Side-chain changes in a minibinder against a c-type cytochrome

A cysteine of the CXXCH motif, through which c-type cytochromes attach their heme, lay in the middle of the site studied here. The target was a c-type cytochrome from Alloalcanivorax marinus, and the binder was a helical protein of 91 residues. Structures and outcomes alike were computed rather than measured, with the effect of each change judged from the predicted interface.

Target sequence: MARALPDTLPALTADADTLDRGRDLYNDNCGICHGFSALGGGVVPDLRYLDEQGHQAFPAIVAGLYADKGMPSFAGDLSLEQVKAIHKYLIKRTGDLRRELQSAP

Starting binder sequence: SEAEEILRILQAIAAREGLSPIIRRNIEAAIRMLERVLRTVPSERDIEAIMDTMAANFREVLRENGLIAVEPGESPLEFFERLARELERRQ

The predicted pose of the binder on its target:
């Protein structure tokens, strides 16, 4: 049984350039731990399944909210604009997965 | 620590000439992440779990690109030591 995708996602208001920046930033900063297709391994989650609380707290999580749980802090390394671009990319990836699951033959 | 040993191995690889762009990009990303982990993650147990995940993902990227064979049962340290040897052999 496939994992449940969140019932709601934040609205995706991003142009193609922002999504391209978000993809590149994700792969450069997040993918080595969370997977270069947003697939997690070991102790890290698959970010396509980020729930509503995770989406609400996304900037704080990237800034170190869960450093005591093993998620390193990017405070000082990524600007808020860069974090927003990564976040929009992840929202797109969840939407892509939802469409893939809904269009299975 | 094992994480600091792996960081030294990665830095030595990054100082080499002639790395493929894929390998160089991933080595440099791993260095930045490991420095960040050592600076901001307080639990050594969590750092070790992160190293397992980073090594597995790095290994997968290289395998998918035909750049390294998979060796079952390798620790993260053993993997990066082997990677350094394989890259030197190709020079």
């Amino acid at each position: 049984m496939a994992r449940a995708l969140p019932d709601t996602l934040p609205a995706l208001t991003a142009d193609a350039d922002t999504l391209d920046r978000g993809r590149d930033l994700y792969n450069d900063n997040c993918g080595i731990c969370h997977g270069f297709s947003a697939l997690g391994g070991g102790v890290v989650p698959d970010l396509r399944y980020l729930d509503e609380q995770g989406h609400q707290a996304f900037p704080a999580i990237v800034a170190g909210l869960y450093a005591d749980k093993g998620m390193p802090s990017f405070a000082g390394d990524l600007s808020l604009e860069q974090v927003k671009a990564i976040h929009k990319y992840l929202i797109k990836r969840t939407g892509d997965l939802r469409r893939e699951l809904q269009s299975a033959p | 620590s094992e994480a600091e040993e792996i960081l030294r191995i990665l830095q030595a690889i990054a100082a080499r000439e002639g790395l493929s762009p894929i390998i160089r990009r991933n080595i440099e990303a791993a260095i930045r992440m490991l420095e960040r982990v050592l600076r901001t993650v307080p639990s050594e147990r969590d750092i070790e779990a992160i190293m397992d995940t980073m090594a597995a993902n790095f290994r997968e990227v290289l395998r998918e690109n035909g750049l390294i064979a998979v060796e079952p049962g390798e620790s993260p340290l053993e993997f990066f030591e082997r990677l350094a040897r394989e890259l030197e052999r190709r020079q």

The cysteine, target C33, formed a hydrophobic patch with I32 and F74, on which binder M33 rested. The binder's second helix ran along the target loop from P72 to D77, and its third helix crossed target G70, C33, I32 and F36. Each design was made from, and compared with, the best design so far.

The first design combined R39H, A49F and M54A. Binder R39 had formed a salt bridge with target D77, M54 had covered target I32 and C33, and A49 had no stable partner. The design was predicted to bind worse and was set aside. No reliable pose emerged, but losing both a positive charge and hydrophobic bulk could account for the decline.

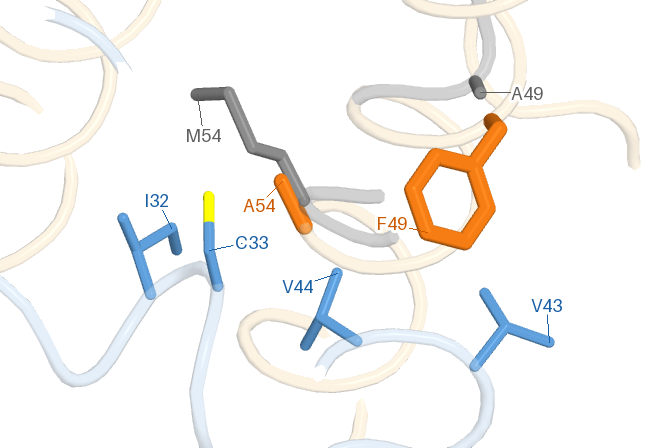
M54A and A49F near target I32, C33, V43 and V44, with old side chains in gray, new ones in orange and target residues in blue. Dashes in these pictures mark polar contacts in a single prediction; the text follows the consensus of the predictions, so the two can differ.

P42W replaced a proline in the binder's connecting loop that had rested against target D68. This change was predicted to be deleterious. The complex could not be placed with confidence; tryptophan may have been too large, or the loop may have needed proline's rigidity.

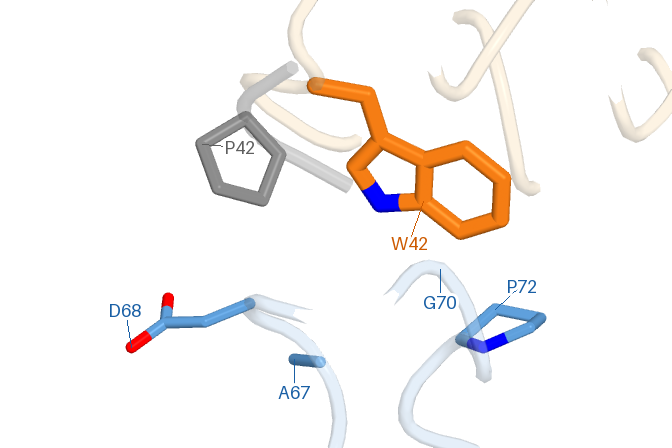
P42W near target A67, D68, G70 and P72.

A29I and D46N were made together. Binder A29 had only grazed target D28, while D46 had lain against target G70. The pair was predicted to be beneficial and was carried forward. I29 now reached target D28 and I32, and N46 added a hydrogen bond to the backbone of target D68. Either could have helped: isoleucine extended the hydrophobic contact, and asparagine offered a hydrogen-bond donor in place of a negative charge near an acidic residue.

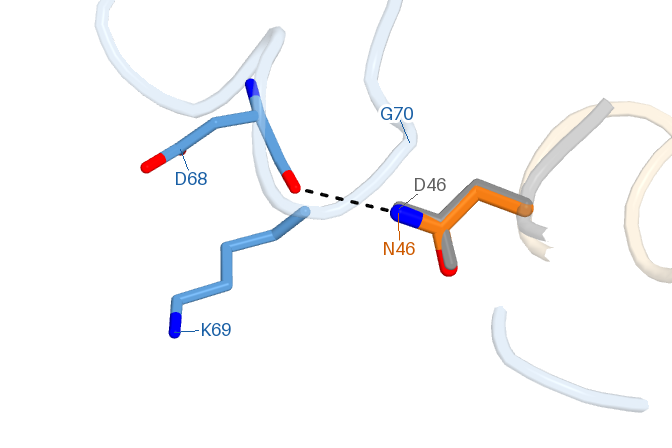
D46N beside target D68, K69 and G70.

T53N and V61Y altered the third helix, where T53 had touched target C33 and V44, and V61 had met target F36. Binding was predicted to be worse, and the modelled pose was uncertain. A more polar residue at 53 or a much larger one at 61 may have fitted these nonpolar contacts poorly.

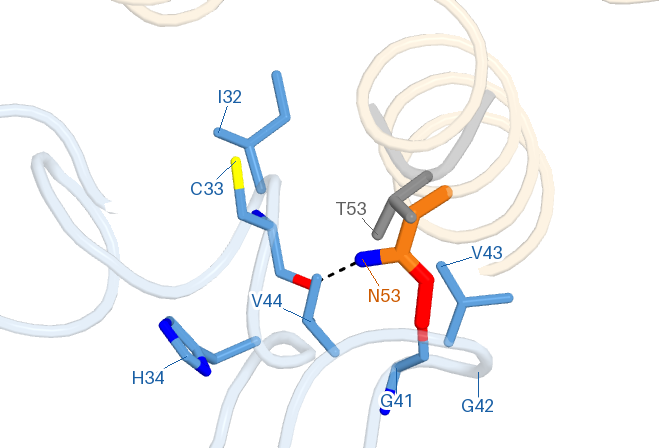
T53N among target I32, C33, H34, V43 and V44.

The next design carried R25Q and V37E. Binder R25 had paired with target D28 in a salt bridge, and V37 had packed against target P72. It was predicted to bind far worse. Without a dependable pose the cause remained open, although glutamine gave up a charge pair and glutamate brought a charge to a nonpolar contact.

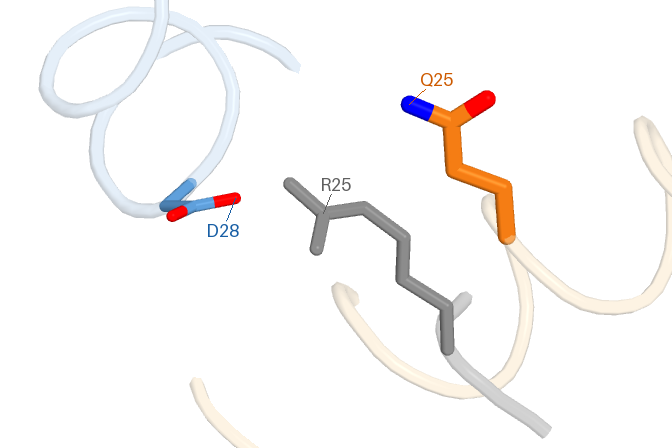
R25Q opposite target D28.

I29A and N46D restored the starting residues, and V41I accompanied them. Binder I29 had contacted target D28 and I32, N46 had bonded to the D68 backbone, and V41 had sat on target G70 and P72. The combination was predicted to be deleterious, with no trustworthy pose. Undoing the earlier gain could have been enough, so little was learned about isoleucine at 41.

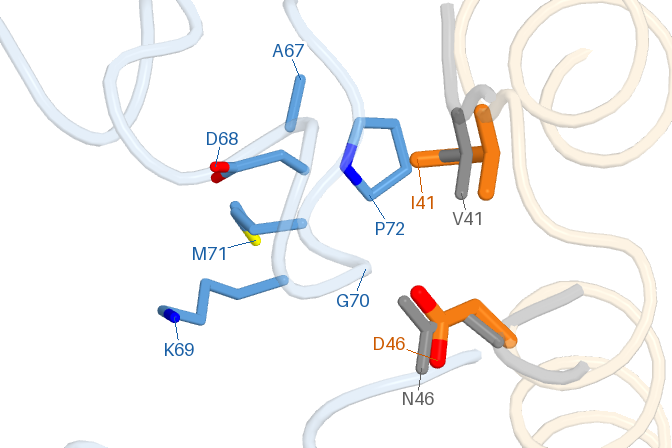
V41I and N46D along the target segment from A67 to P72.

R36D and M54L followed. Binder R36 had stretched across target P72, S73 and F74 and formed a salt bridge with D77, while M54 had covered target I32 and C33. The predicted binding was far worse, and the pose was unresolved. Charge reversal near D77 seemed the likelier cause, though the branched leucine could also have contributed.

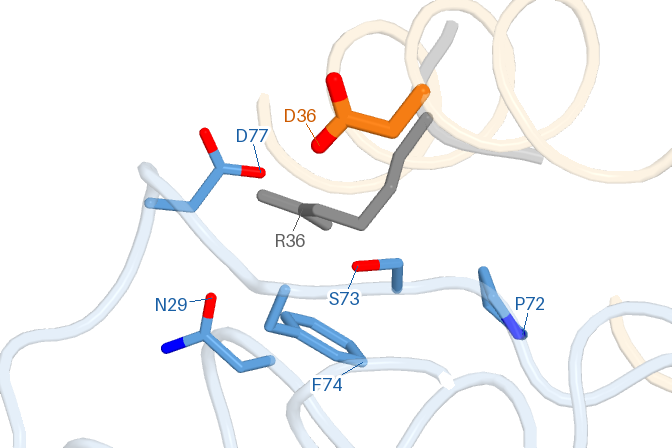
R36D, with the variant laid onto the earlier design's pose, near target P72, S73, F74 and D77.

Another design joined N26M, V41L and N57K. Binder N26 had brushed target F36, V41 had sat on target G70 and P72, and N57 had hydrogen-bonded to the backbone of target I32 and C33. It was predicted to bind worse. M26 and K57 both packed against F36, and L41 also reached target A67, but the backbone bonds from position 57 disappeared. So did the bond from binder T40 to target S73 and the contacts of binder P42 with D68 and T53 with V44. The added packing apparently did not repay these losses.

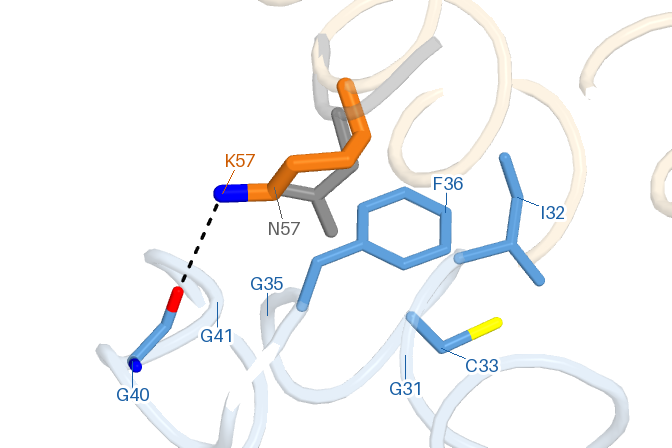
N57K near target I32, C33, G35 and F36.

I29D and V41E introduced acids where binder I29 had met target D28 and I32, and V41 had met target G70 and P72. These changes were predicted to be strongly deleterious. No convincing pose was found, but both put a negative charge on a nonpolar contact, close to target D28 and D68 respectively.

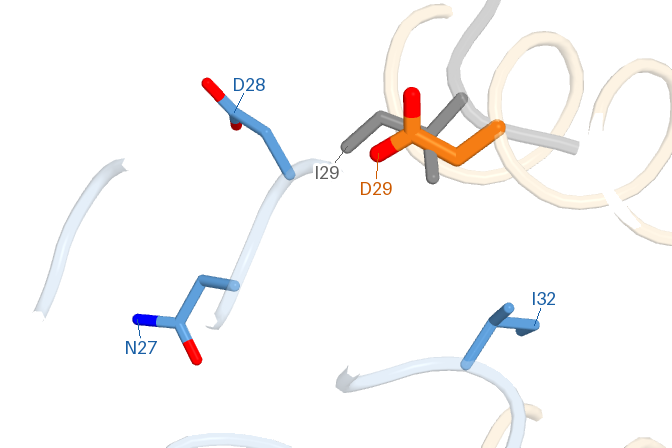
I29D near target N27, D28 and I32.

L38K, T53A and A56F came next. Of the old binder residues, only T53 had steady partners, target C33 and V44. The design was predicted to bind better and became the best design so far. F56 settled on target G41, A53 touched only C33, and K38 made no lasting contact. Binder N57 also gained target F36, while M54 lost C33. Glycine leaves the backbone exposed to a flat ring, so F56 offered a plausible explanation, although its effect was not isolated.

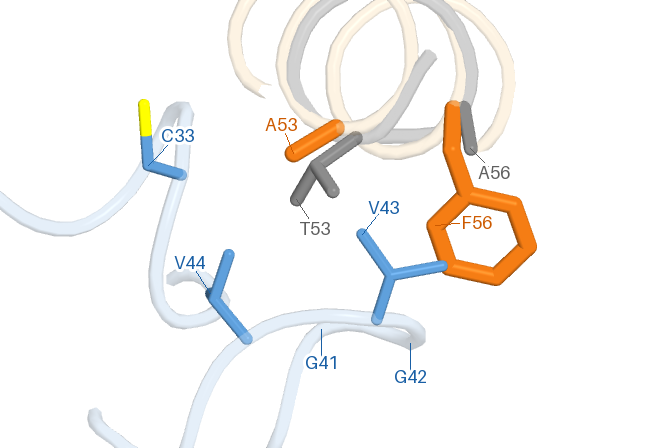
T53A and A56F facing target C33 and the loop from G41 to V44.

R36Q and V41D were then paired, replacing the arginine that bridged to target D77 and the valine on target G70 and P72. The pair was predicted to bind far worse and yielded no reliable pose. Glutamine could not preserve the salt bridge, and aspartate probably suited the nonpolar contact poorly.

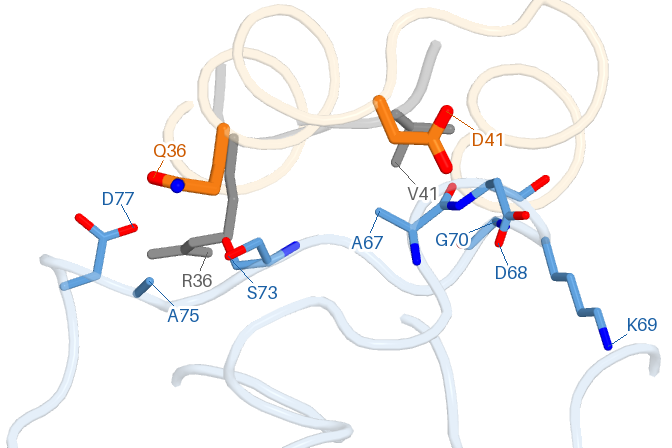
R36Q and V41D, with the variant laid onto the earlier design's pose, near target D68, G70, S73 and D77.

E60R and I68L changed two binder residues that had no consistent contact with the target. They were predicted to be beneficial, and both were kept. R60 hydrogen-bonded to the backbone of target G40, and binder R32 gained a bond to the backbone of target D28, while L68 still had no partner. Arginine's reach and its ability to donate to backbone carbonyls made E60R the more likely contributor.

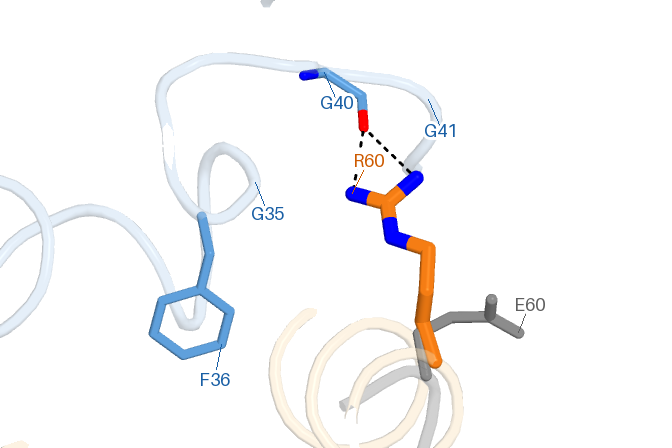
E60R beside target G35, F36, G40 and G41.

In the design with R32Y and A53S, the old arginine had bonded to the target D28 backbone and the old alanine had touched target C33. Binding was predicted to be far worse. Yet Y32 formed a hydrogen bond with target N29, and S53 retained C33, reached V44 and bonded to the backbone of V43. These contacts did not explain the size of the loss.

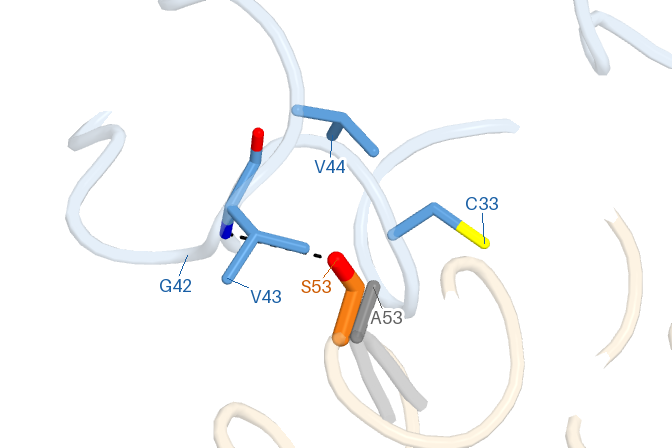
A53S near target C33, G42, V43 and V44.

R32H, M33I and P42V were applied together. Binder R32 had bonded to target D28, M33 had lain on target I32 and F74, and P42 had touched target D68. The set was predicted to be strongly deleterious, and its pose was uncertain. Isoleucine may have fitted the patch less well than flexible methionine, but either of the other changes could have been responsible.

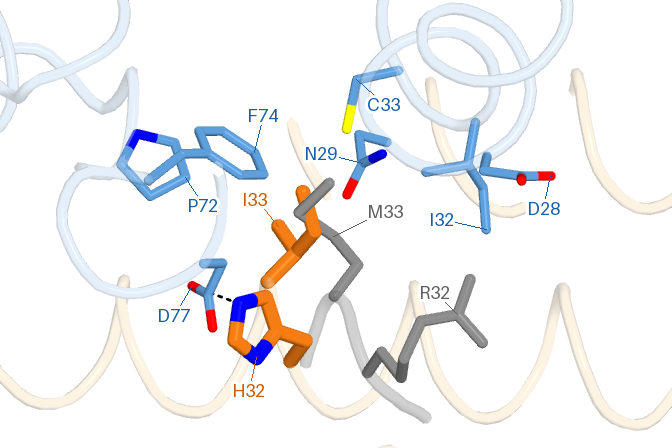
M33I and R32H near target D28, I32, C33 and F74.

F58V shrank a binder residue that had no stable target contact. The change was predicted to be neutral and was not adopted. V58 touched target I32, while the bond from binder R32 to target D28 vanished. The two effects may have cancelled, or neither may have mattered much.

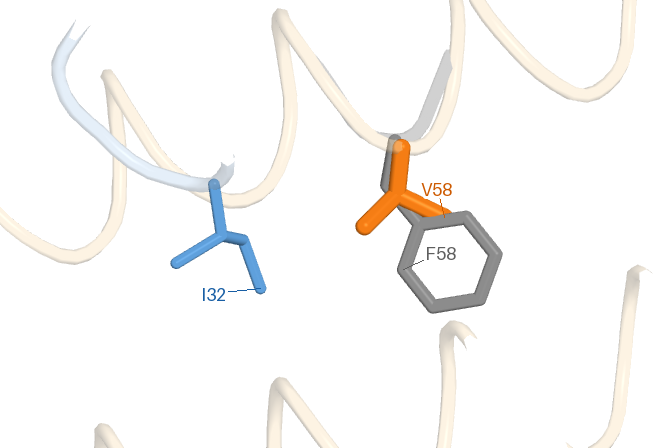
F58V beside target I32.

R32E, R36K and P42F replaced the binder's partners for the target D28 backbone, the P72 to D77 loop and D68, respectively. This design was predicted to bind far worse. E32 had no steady partner, K36 kept the D77 salt bridge and bonded to the S73 backbone, and F42 spread over target A67, G70 and P72. Binder N46 gained target K69, but V37 lost P72 and T40 lost S73. The large ring may have displaced its neighbors, and E32 may have been repelled by the acidic surface.

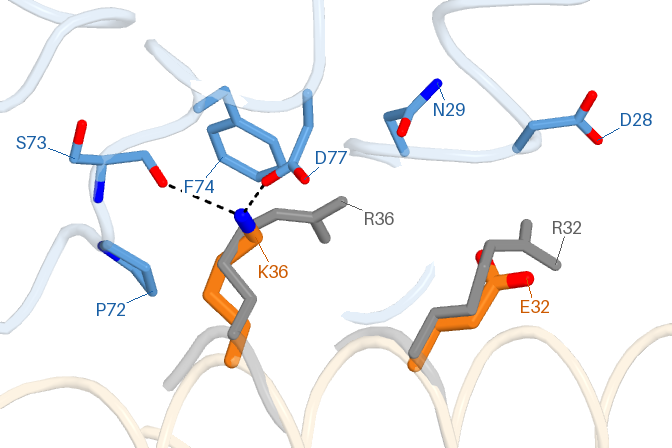
R36K and R32E near target D28, N29, S73 and D77.

I29L and A53V exchanged nonpolar residues, the first of which had packed on target D28 and I32 and the second on target C33. They were predicted to be strongly deleterious. L29 kept D28 but traded I32 for F36, and V53 added V44. Binder R32 lost its bond to D28, and N57 lost F36. The loss of I32 packing, or extra bulk at 53, may have unsettled the fit.

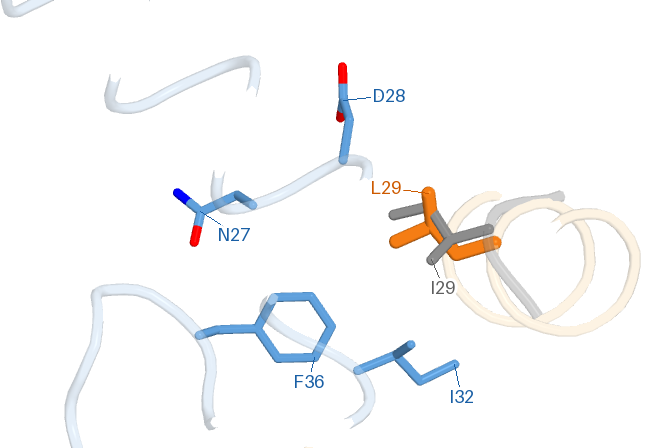
I29L among target N27, D28, I32 and F36.

A49V enlarged a binder alanine that had just reached target V43. It was predicted to bind better and was retained. V49 made light contact with both V43 and V44, so a little more hydrophobic surface may have helped, though such slight contacts explained the gain only in part.

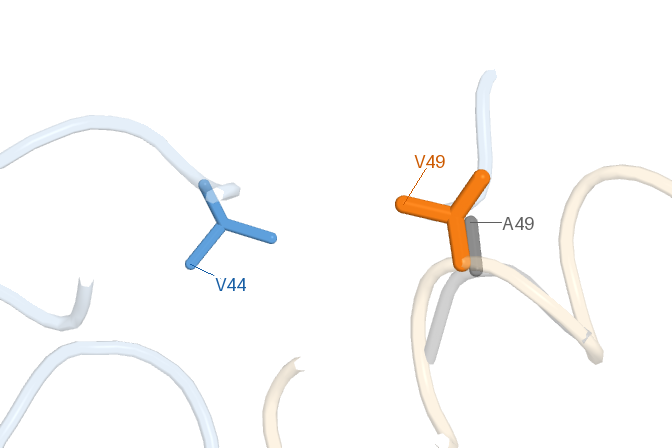
A49V beside target V44.

This last design was the best overall. It carried A29I, L38K, D46N, A49V, T53A, A56F, E60R and I68L, had a confidently modelled interface, and was predicted to bind far better than the starting design.

Final binder sequence: SEAEEILRILQAIAAREGLSPIIRRNIEIAIRMLERVKRTVPSERNIEVIMDAMAFNFRRVLRENGLLAVEPGESPLEFFERLARELERRQ

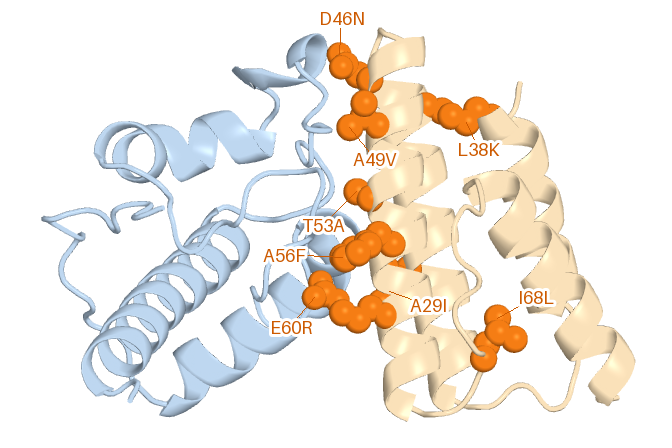
The whole final complex, with the target in pale blue, the binder in pale orange and side chains that differ from the start as orange spheres.

The predictions favored a nonpolar center, with binder I29, M33 and M54 around target I32, a small alanine at 53 against target C33, and V37 and V41 on target P72. Exposed target backbone was met by N46 at D68, T40 at S73, N57 at I32 and C33, and R60 at G40. Binder arginines at 25, 36 and 39 paired with target D28 and D77, while F56 covered target G41 and G42, and V49 approached V43 and V44.

The predictions disfavored designs with acids at binder positions 29, 32, 36, 37 or 41, and those that replaced P42, R36 or N57 or enlarged A53. Every replacement of R32 also came in a design predicted to bind far worse, although its hydrogen bond was absent from the final interface. Only P42W and A49V shifted the prediction as single changes, so the other preferences remained inferences from combinations. Overall, the models favored close nonpolar packing, hydrogen bonds to the target backbone and positive charge opposite its aspartates.